# Designing a minibinder against a phosphotransferase IIB protein

The target is the lactose/cellobiose-specific IIB component of the phosphotransferase system from an Erysipelotrichaceae bacterium.

Target sequence: MNILLICAAGMTTSILVNNMRKFADPSDKISAYPLVFLSEHIQDCDVILVGPQTSHMFKVIEDEAKALGKGVAMMDPTALAKVDGAVMYQQAKDLYESLPKL

Starting binder sequence: MKFAKYFEGLSKEEAIEVFEDLKEIVEYLIREKEKKGVDVSELKAKAEKFFDDAMAAFKKHGDDDDFERYEKEVDKLFDQLA

Folding the sequences together gives this model.
Amino acid sequence: MNILLICAAGMTTSILVNNMRKFADPSDKISAYPLVFLSEHIQDCDVILVGPQTSHMFKVIEDEAKALGKGVAMMDPTALAKVDGAVMYQQAKDLYESLPKL
Amino acid sequence: MKFAKYFEGLSKEEAIEVFEDLKEIVEYLIREKEKKGVDVSELKAKAEKFFDDAMAAFKKHGDDDDFERYEKEVDKLFDQLA
Repeated sequence: MNILLICAAGMTTSILVNNMRKFADPSDKISAYPLVFLSEHIQDCDVILVGPQTSHMFKVIEDEAKALGKGVAMMDPTALAKVDGAVMYQQAKDLYESLPKL
Repeated sequence: MKFAKYFEGLSKEEAIEVFEDLKEIVEYLIREKEKKGVDVSELKAKAEKFFDDAMAAFKKHGDDDDFERYEKEVDKLFDQLA
């Protein structure tokens, strides 16, 4: 599962990504980029989690992601604040597993 | 909240940056409550005072005891926003 975080670059995001990797499978890829880089990364991801600082663009991101069959949700803001990699990874996994099956 | 584990090995400036990120998340949560018609005036004032006090303390002292104290208090603030 390839997880893309779209959020403000910062120390909190870096710590969160490192914490998420502790719970990920070796085949998982976890990346974080500001919104301006979404188009470069959207094709390679399975699910997108959108940060609170980017929430004003959520509908635009959602429309683009759904057109490409990608999962999209707002990050759990408490998990972000606590840098809770377990909760954030599980949110991404639940989102991925909710995608339409063939 | 266990911010002490996440602040371990952080500089004073890095800890301030983390709290600035937390302030933005709290402001986001308050705006979401306000959009739903919740009266946020007291909560907004409390959050502004909390972050102003925390940043002033970090800039003056910036030790592990300050960070741990404000970590515990920010956790309570997030519980109110839940």

Every structure and binding outcome here is a computed prediction, not a measurement.

## 1. Met1Val/Tyr28Phe

The starting binder, the first parent sequence, has no reliable placement on the target, so neither Met1 nor Tyr28, in helix 2, has assignable contacts. Replacing them is predicted to impair binding. The variant also lacks a dependable pose, leaving the result unexplained.

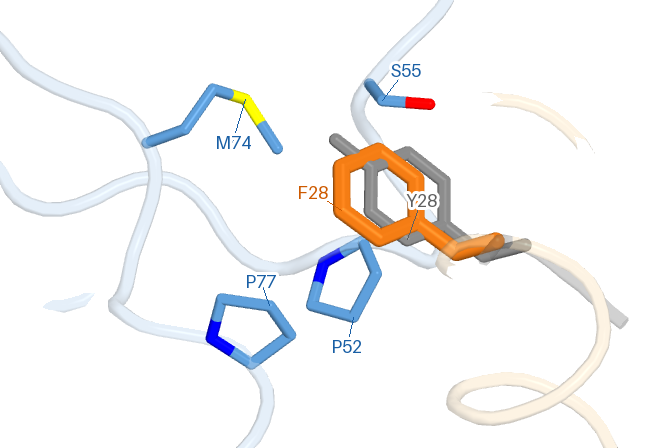
Binder Tyr28Phe near target Pro52, Ser55, Met74 and Pro77, with the old side chain gray, the new one orange and target residues blue. Dashes in these pictures mark polar contacts in a single prediction; only those that persist from model to model count as bonds in the text.

## 2. Met1Val/Glu17Gln

The same terminal replacement now accompanies removal of a negative charge from helix 2, again at positions without known partners. Predicted affinity decreases. Neither complex is defined well enough to suggest why.

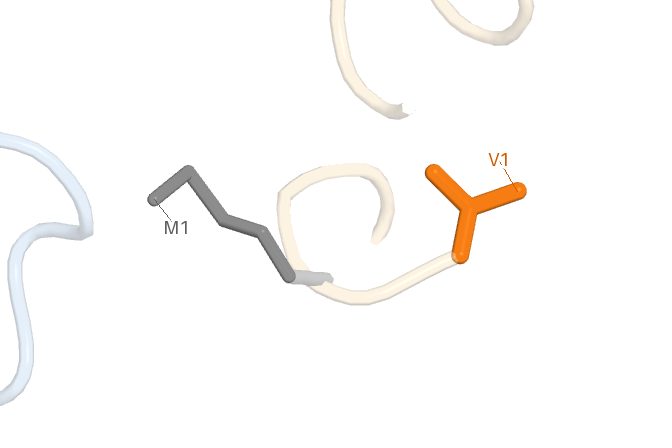
Met1Val, with the old binder laid onto the new pose and no target residue close enough to draw.

## 3. Tyr28Ala/Leu29Glu

Two neighbors in helix 2, neither with established contacts, give way to a small residue and an acidic one. The pair is predicted to be harmful. Loss of nonpolar surface may matter, but there is no trustworthy pose to confirm this.

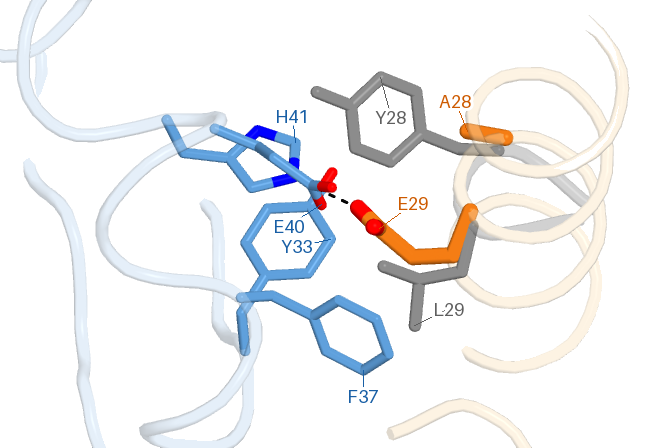
Tyr28Ala/Leu29Glu near target Tyr33, Phe37, Glu40 and His41, with the old binder laid onto the new pose.

## 4. Tyr6Gln/Asp21Glu

An amide replaces a ring in helix 1, and an acidic side chain in helix 2 lengthens by one methylene group. Neither old residue has a defined partner. Predicted affinity increases, and this variant becomes the parent sequence.

The binder now adopts a clear pose. Its Gln6 hydrogen-bonds to target Asn19 and rests against target Val83. Its Glu21 lies against target Gly10 and hydrogen-bonds to the backbone of target Met11 and Thr12 and to the Thr12 side chain. Backbone NH groups at the start of a helix suit a carboxylate, and glutamate may reach them better than aspartate, although either replacement could supply the gain.

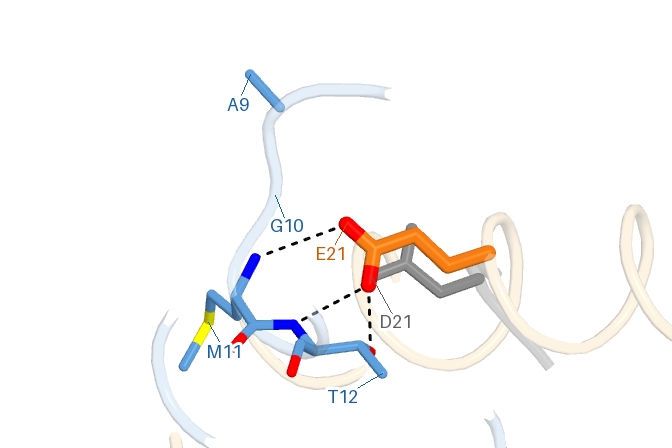
Asp21Glu beside target Ala9, Gly10, Met11 and Thr12.

## 5. Glu14Asp/Tyr28Gln

In the new parent, Glu14 touches target Met11, while Tyr28 covers target Pro52, Ser55, Met74 and Pro77. The replacements are predicted to impair binding severely, and the pose becomes uncertain. Glutamine probably cannot cover this largely nonpolar patch as a ring does, though shortening binder residue 14 may contribute.

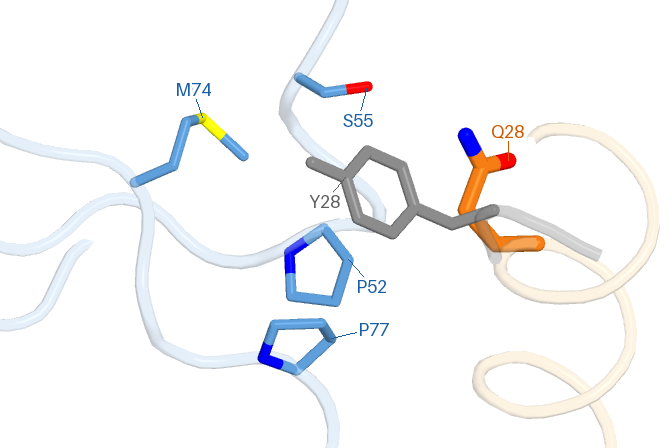
Tyr28Gln with target Pro52, Ser55, Met74 and Pro77.

## 6. Glu24Asp/Arg31Ser

Binder Glu24 lies against target Gln53, and binder Arg31 only grazes target Ser55. Shortening both is predicted to be harmless, and the parent is retained. Asp24 keeps its partner and adds a hydrogen bond to it, while Ser31 makes no lasting contact. The arginine thus appears dispensable.

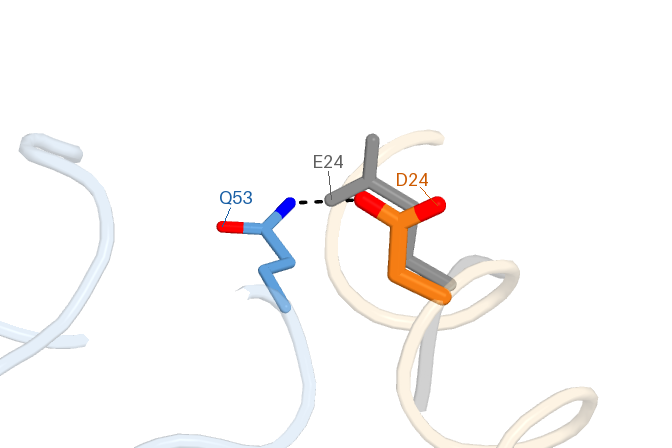
Glu24Asp beside target Gln53.

## 7. Leu22Asn/Lys76Asp

Leu22, in binder helix 2, meets target Ala81, whereas Lys76, in helix 4, has no consistent partner. Predicted affinity decreases.

Asn22 only brushes the alanine. Elsewhere, binder Phe7 loses target Ile15, and binder Asp75 loses its salt bridge to target Lys82. A polar amide is plausibly a poor match for alanine's methyl group, but the charge reversal could also disturb the binder's helices.

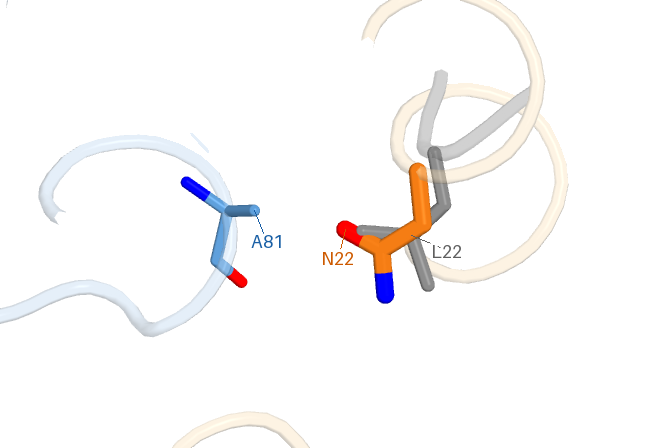
Leu22Asn beside target Ala81.

## 8. Glu14Tyr/Glu24Asp

These two binder glutamates contact target Met11 and Gln53, respectively. Predicted affinity is essentially unchanged, so the parent stays.

Tyr14 still touches the methionine, and Asp24 again hydrogen-bonds to the glutamine. Binder Phe3 gains contact with target Ile15 and Val83, while binder Gln6 leaves that valine and the Asp75 salt bridge disappears. The gains and losses may cancel.

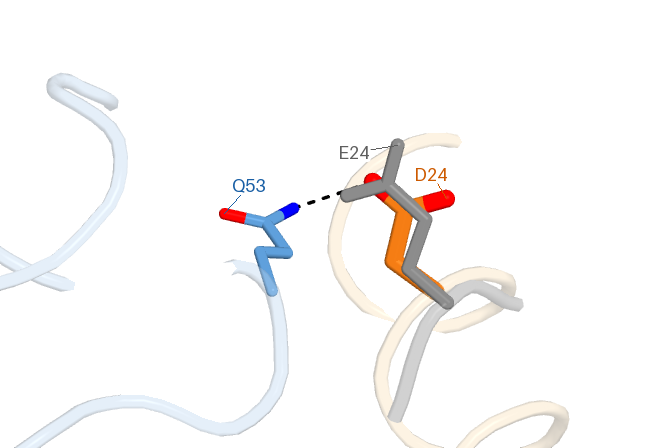
Glu24Asp with target Gln53.

## 9. Leu22Phe/Lys23Arg

Binder Leu22 contacts target Ala81, and its neighbor Lys23 has no stable contact. The pair is predicted to be harmless but is not adopted. Phe22 preserves the alanine contact and Arg23 remains unengaged, suggesting that position 22 accepts a larger hydrophobic group.

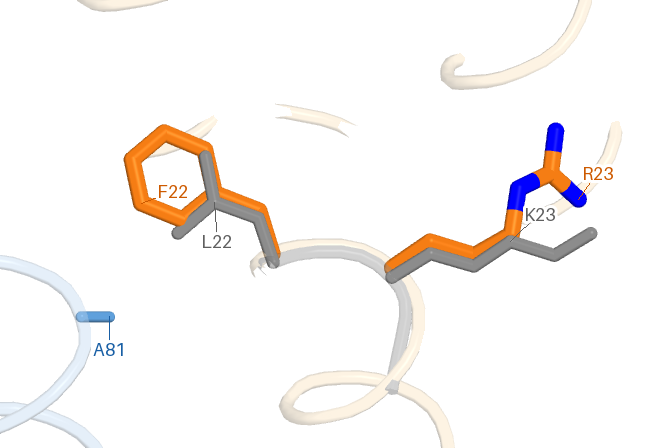
Leu22Phe/Lys23Arg near target Ala81.

## 10. Glu14Lys/Leu22Gly

This variant reverses the charge next to target Met11 and removes the side chain that meets target Ala81. Predicted affinity decreases sharply, and the binder can no longer be placed reliably. Glycine offers little packing surface and tends to destabilize helices, a plausible cause that cannot be separated from the effect of the lysine.

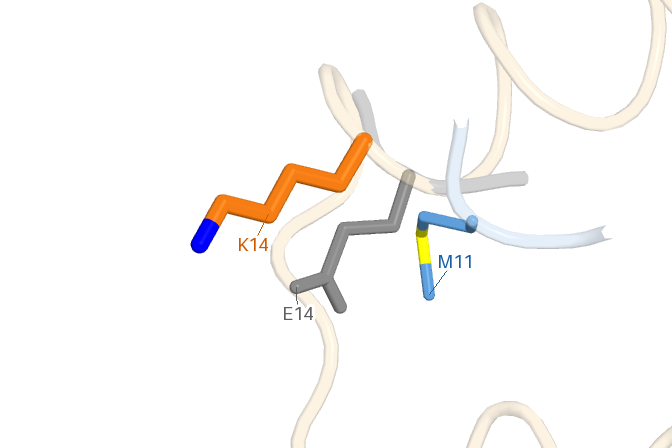
Glu14Lys near target Met11, with the variant laid onto the earlier design's pose.

## 11. Leu22Gln/Tyr28Met

Binder Leu22 rests on target Ala81, and Tyr28 spans the patch containing target Pro52 and Pro77. The replacements are predicted to be very harmful, and no well-defined pose remains. A polar glutamine and a flexible methionine may weaken two nonpolar contacts along helix 2 at once.

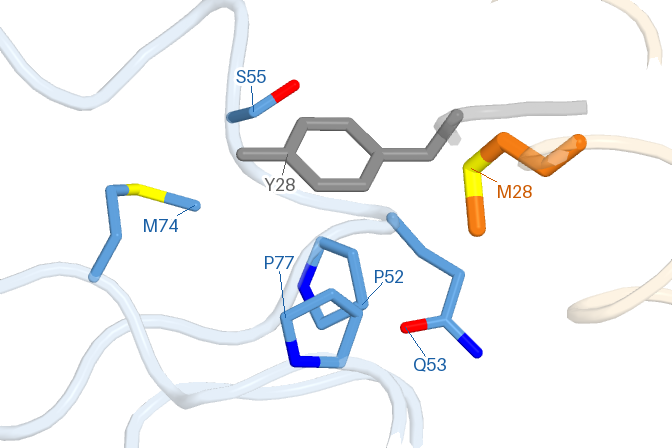
Tyr28Met among target Pro52, Gln53, Ser55, Met74 and Pro77.

## 12. Gln6Met/Ile25Val

Binder Gln6 engages target Asn19 and Val83, while binder Ile25 sits against target Pro77, Leu80 and Ala81. The variant is predicted to impair binding greatly, and its placement is uncertain. Methionine lacks glutamine's hydrogen-bonding amide, and valine, one carbon smaller than isoleucine, may underfill the hydrophobic site. Either loss could be responsible.

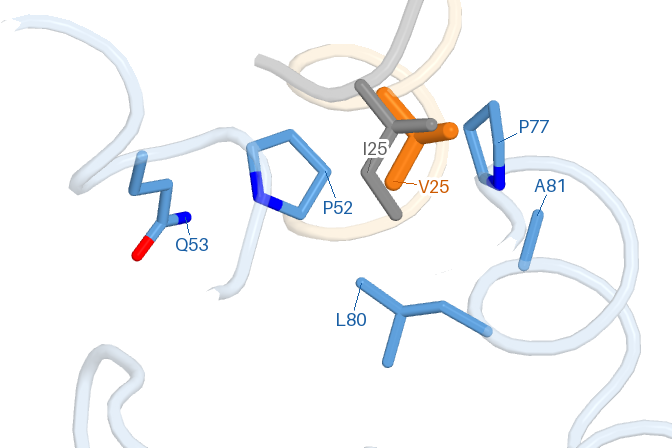
Ile25Val among target Pro52, Gln53, Pro77, Leu80 and Ala81.

## 13. Glu21His/Phe78Tyr

Binder Glu21 hydrogen-bonds to target Met11 and Thr12, and Phe78, in binder helix 4, touches target Ala81. Predicted affinity decreases, with no dependable pose. Histidine probably cannot reproduce the carboxylate's hydrogen bonds, and the added tyrosine hydroxyl may also fit poorly.

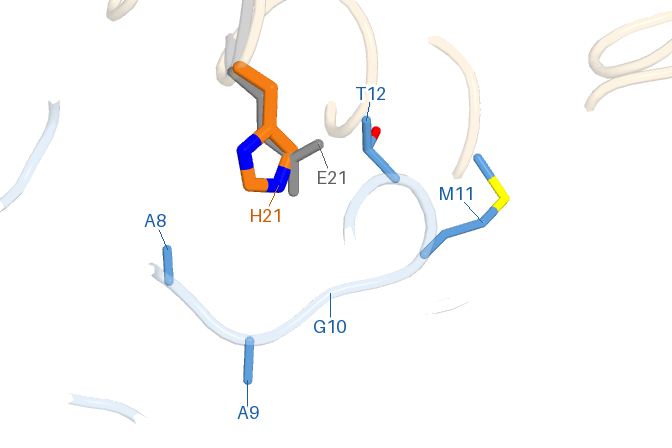
Glu21His beside target Ala8, Ala9, Gly10, Met11 and Thr12.

## 14. Leu43Ile/Asp75Glu

Leu43, in binder helix 3, has no persistent target contact, while Asp75 pairs with target Lys82. These conservative replacements are predicted to be harmless, and the parent is kept. Neither new residue engages the target steadily, but binder Glu17 gains a hydrogen bond to the backbone of target Met11. The lost salt bridge seems either minor or compensated.

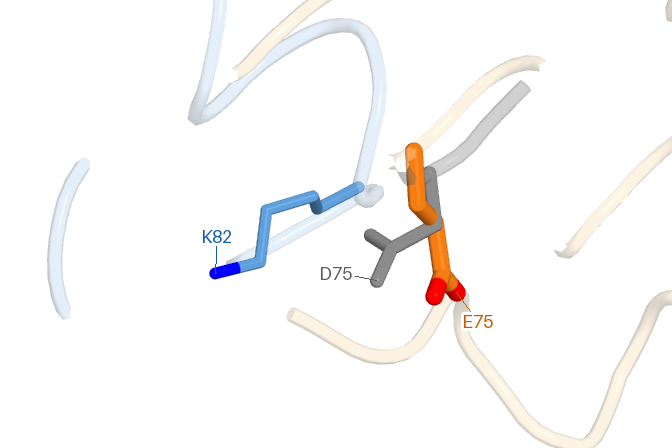
Asp75Glu near target Lys82.

## 15. Phe7Leu/Phe78Glu

The two binder phenylalanines contact target Ile15 and Ala81, respectively. Replacing them is predicted to be strongly harmful, and the complex loses its defined arrangement. Burying a charge against the alanine would be costly, and leucine may reach the isoleucine less well than a ring does.

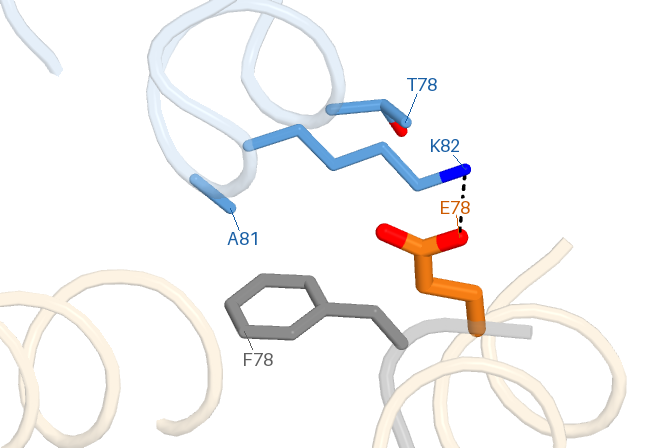
Phe78Glu near target Thr78, Ala81 and Lys82.

## 16. Leu22Val/Tyr28Val

Valine replaces both the leucine on target Ala81 and the tyrosine on target Pro52, Ser55, Met74 and Pro77. This is predicted to impair binding.

Val22 keeps its contact, but Val28 only skims target Pro52 and Ser55. Binder Glu24 loses target Gln53, while binder Leu10 and Ile25 pick up target Ile15 and Pro52, respectively. These additions apparently cannot offset the missing ring, and valine's low helix propensity may add to the cost.

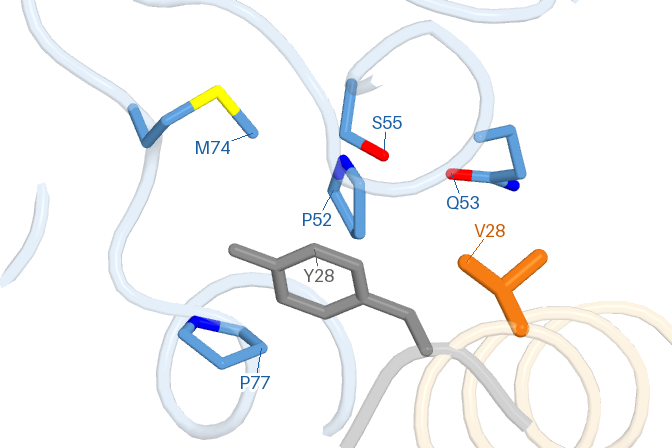
Tyr28Val among target Pro52, Gln53, Ser55, Met74 and Pro77.

## 17. Phe78Val/Ala82Ser

Binder Phe78 touches target Ala81, and the binder's terminal Ala82 has no regular partner. The replacements are predicted to improve binding, making this variant the parent sequence.

Val78 fits against target Thr78, Ala81 and Lys82, while Ser82 touches and hydrogen-bonds to target Thr78. The smaller hydrophobic residue may let helix 4 settle closer as the serine hydroxyl secures its end. Their separate contributions are unknown.

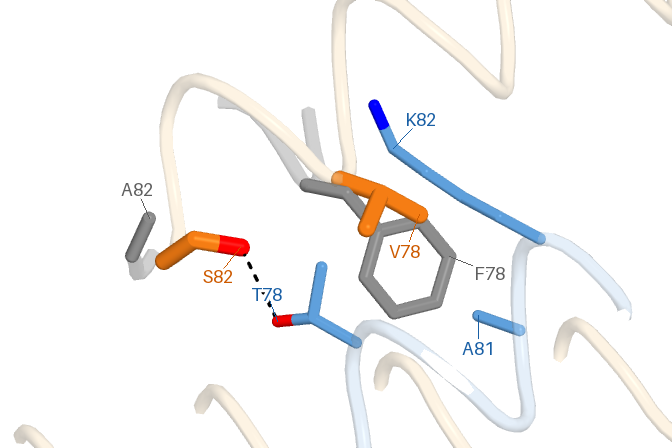
Binder Phe78Val/Ala82Ser against target Thr78, Ala81 and Lys82.

## 18. Glu24Asp/Leu29Met

In this parent, Glu24 both touches and hydrogen-bonds to target Gln53, and Leu29 rests on target Pro77. The pair is predicted to be helpful and is carried forward.

Asp24 and Met29 keep the same interactions, so the contacts do not explain the gain. Methionine may adapt better to the proline ring, since earlier variants containing Glu24Asp are neutral, but neither replacement is tested alone.

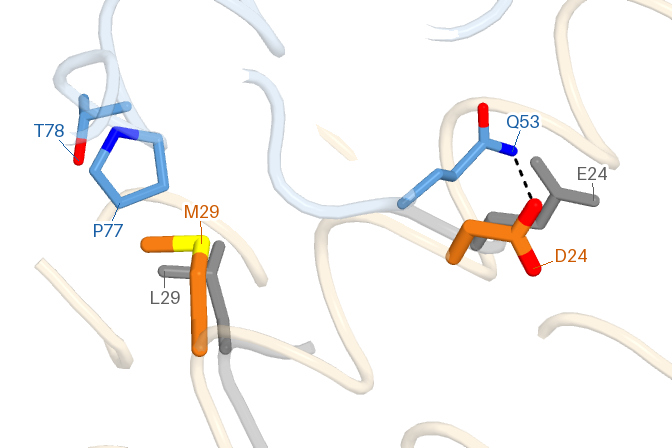
Glu24Asp/Leu29Met near target Gln53, Pro77 and Thr78.

## 19. Asp24Glu/Asp75Ile

Binder Asp24 hydrogen-bonds to target Gln53, and binder Asp75 forms a salt bridge with target Lys82. Predicted affinity stays about level, and the parent is retained.

Glu24 maintains the hydrogen bond, Ile75 scarcely reaches the lysine, and binder Ser82 loses its packing against target Thr78. Either acid appears to serve at position 24, and the salt bridge again looks expendable.

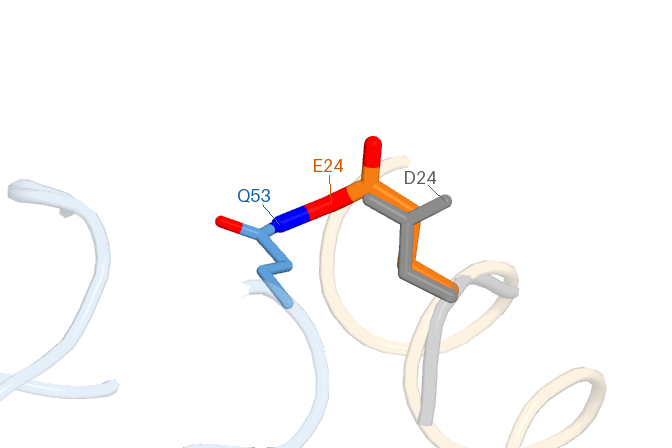
Asp24Glu beside target Gln53.

## The resulting design

The best design is variant 18, which carries Tyr6Gln/Asp21Glu/Glu24Asp/Leu29Met/Phe78Val/Ala82Ser. It is predicted to bind far better than the starting sequence, through a confidently modelled interface.

Final binder sequence: MKFAKQFEGLSKEEAIEVFEELKDIVEYMIREKEKKGVDVSELKAKAEKFFDDAMAAFKKHGDDDDFERYEKEVDKLVDQLS

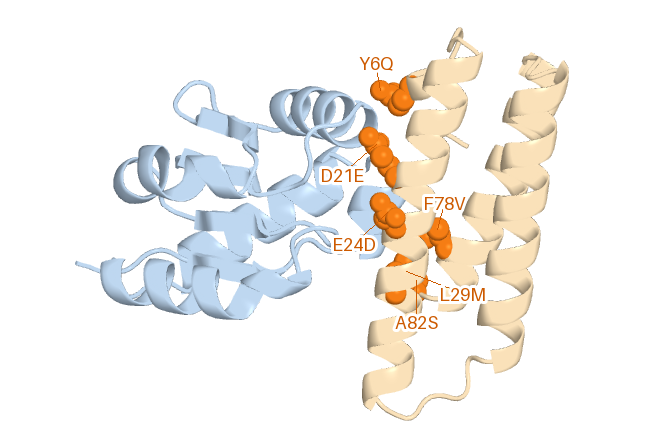
The final complex, with the target pale blue, the binder pale orange and side chains that differ from the start as orange spheres.

## What the target wants from a binder

Because replacements come in pairs, preferences at single positions are inferences. The predictions favor an interface built on binder helix 2, with glutamate at position 21 accepting hydrogen bonds from target Met11 and Thr12. Hydrophobic residues follow: leucine or phenylalanine at 22 against target Ala81, isoleucine at 25 against target Pro77, Leu80 and Ala81, tyrosine at 28 across target Pro52, Ser55, Met74 and Pro77, and methionine at 29 on target Pro77. Either acid at 24 suits target Gln53.

On one flank, the favored binder sets Gln6 and Phe7 against target Val83, with the ring also on target Ile15. On the other, it places a compact nonpolar Val78 and a hydrogen-bonding Ser82 against target Thr78. Binder Asp75 and Asp79 both pair with target Lys82, although Asp75 appears replaceable.

The predictions disfavor variants that, in the binder, replace Tyr28, Phe7 or Glu21, shorten Ile25, put glycine or a polar amide at 22, or introduce a negative charge at 78.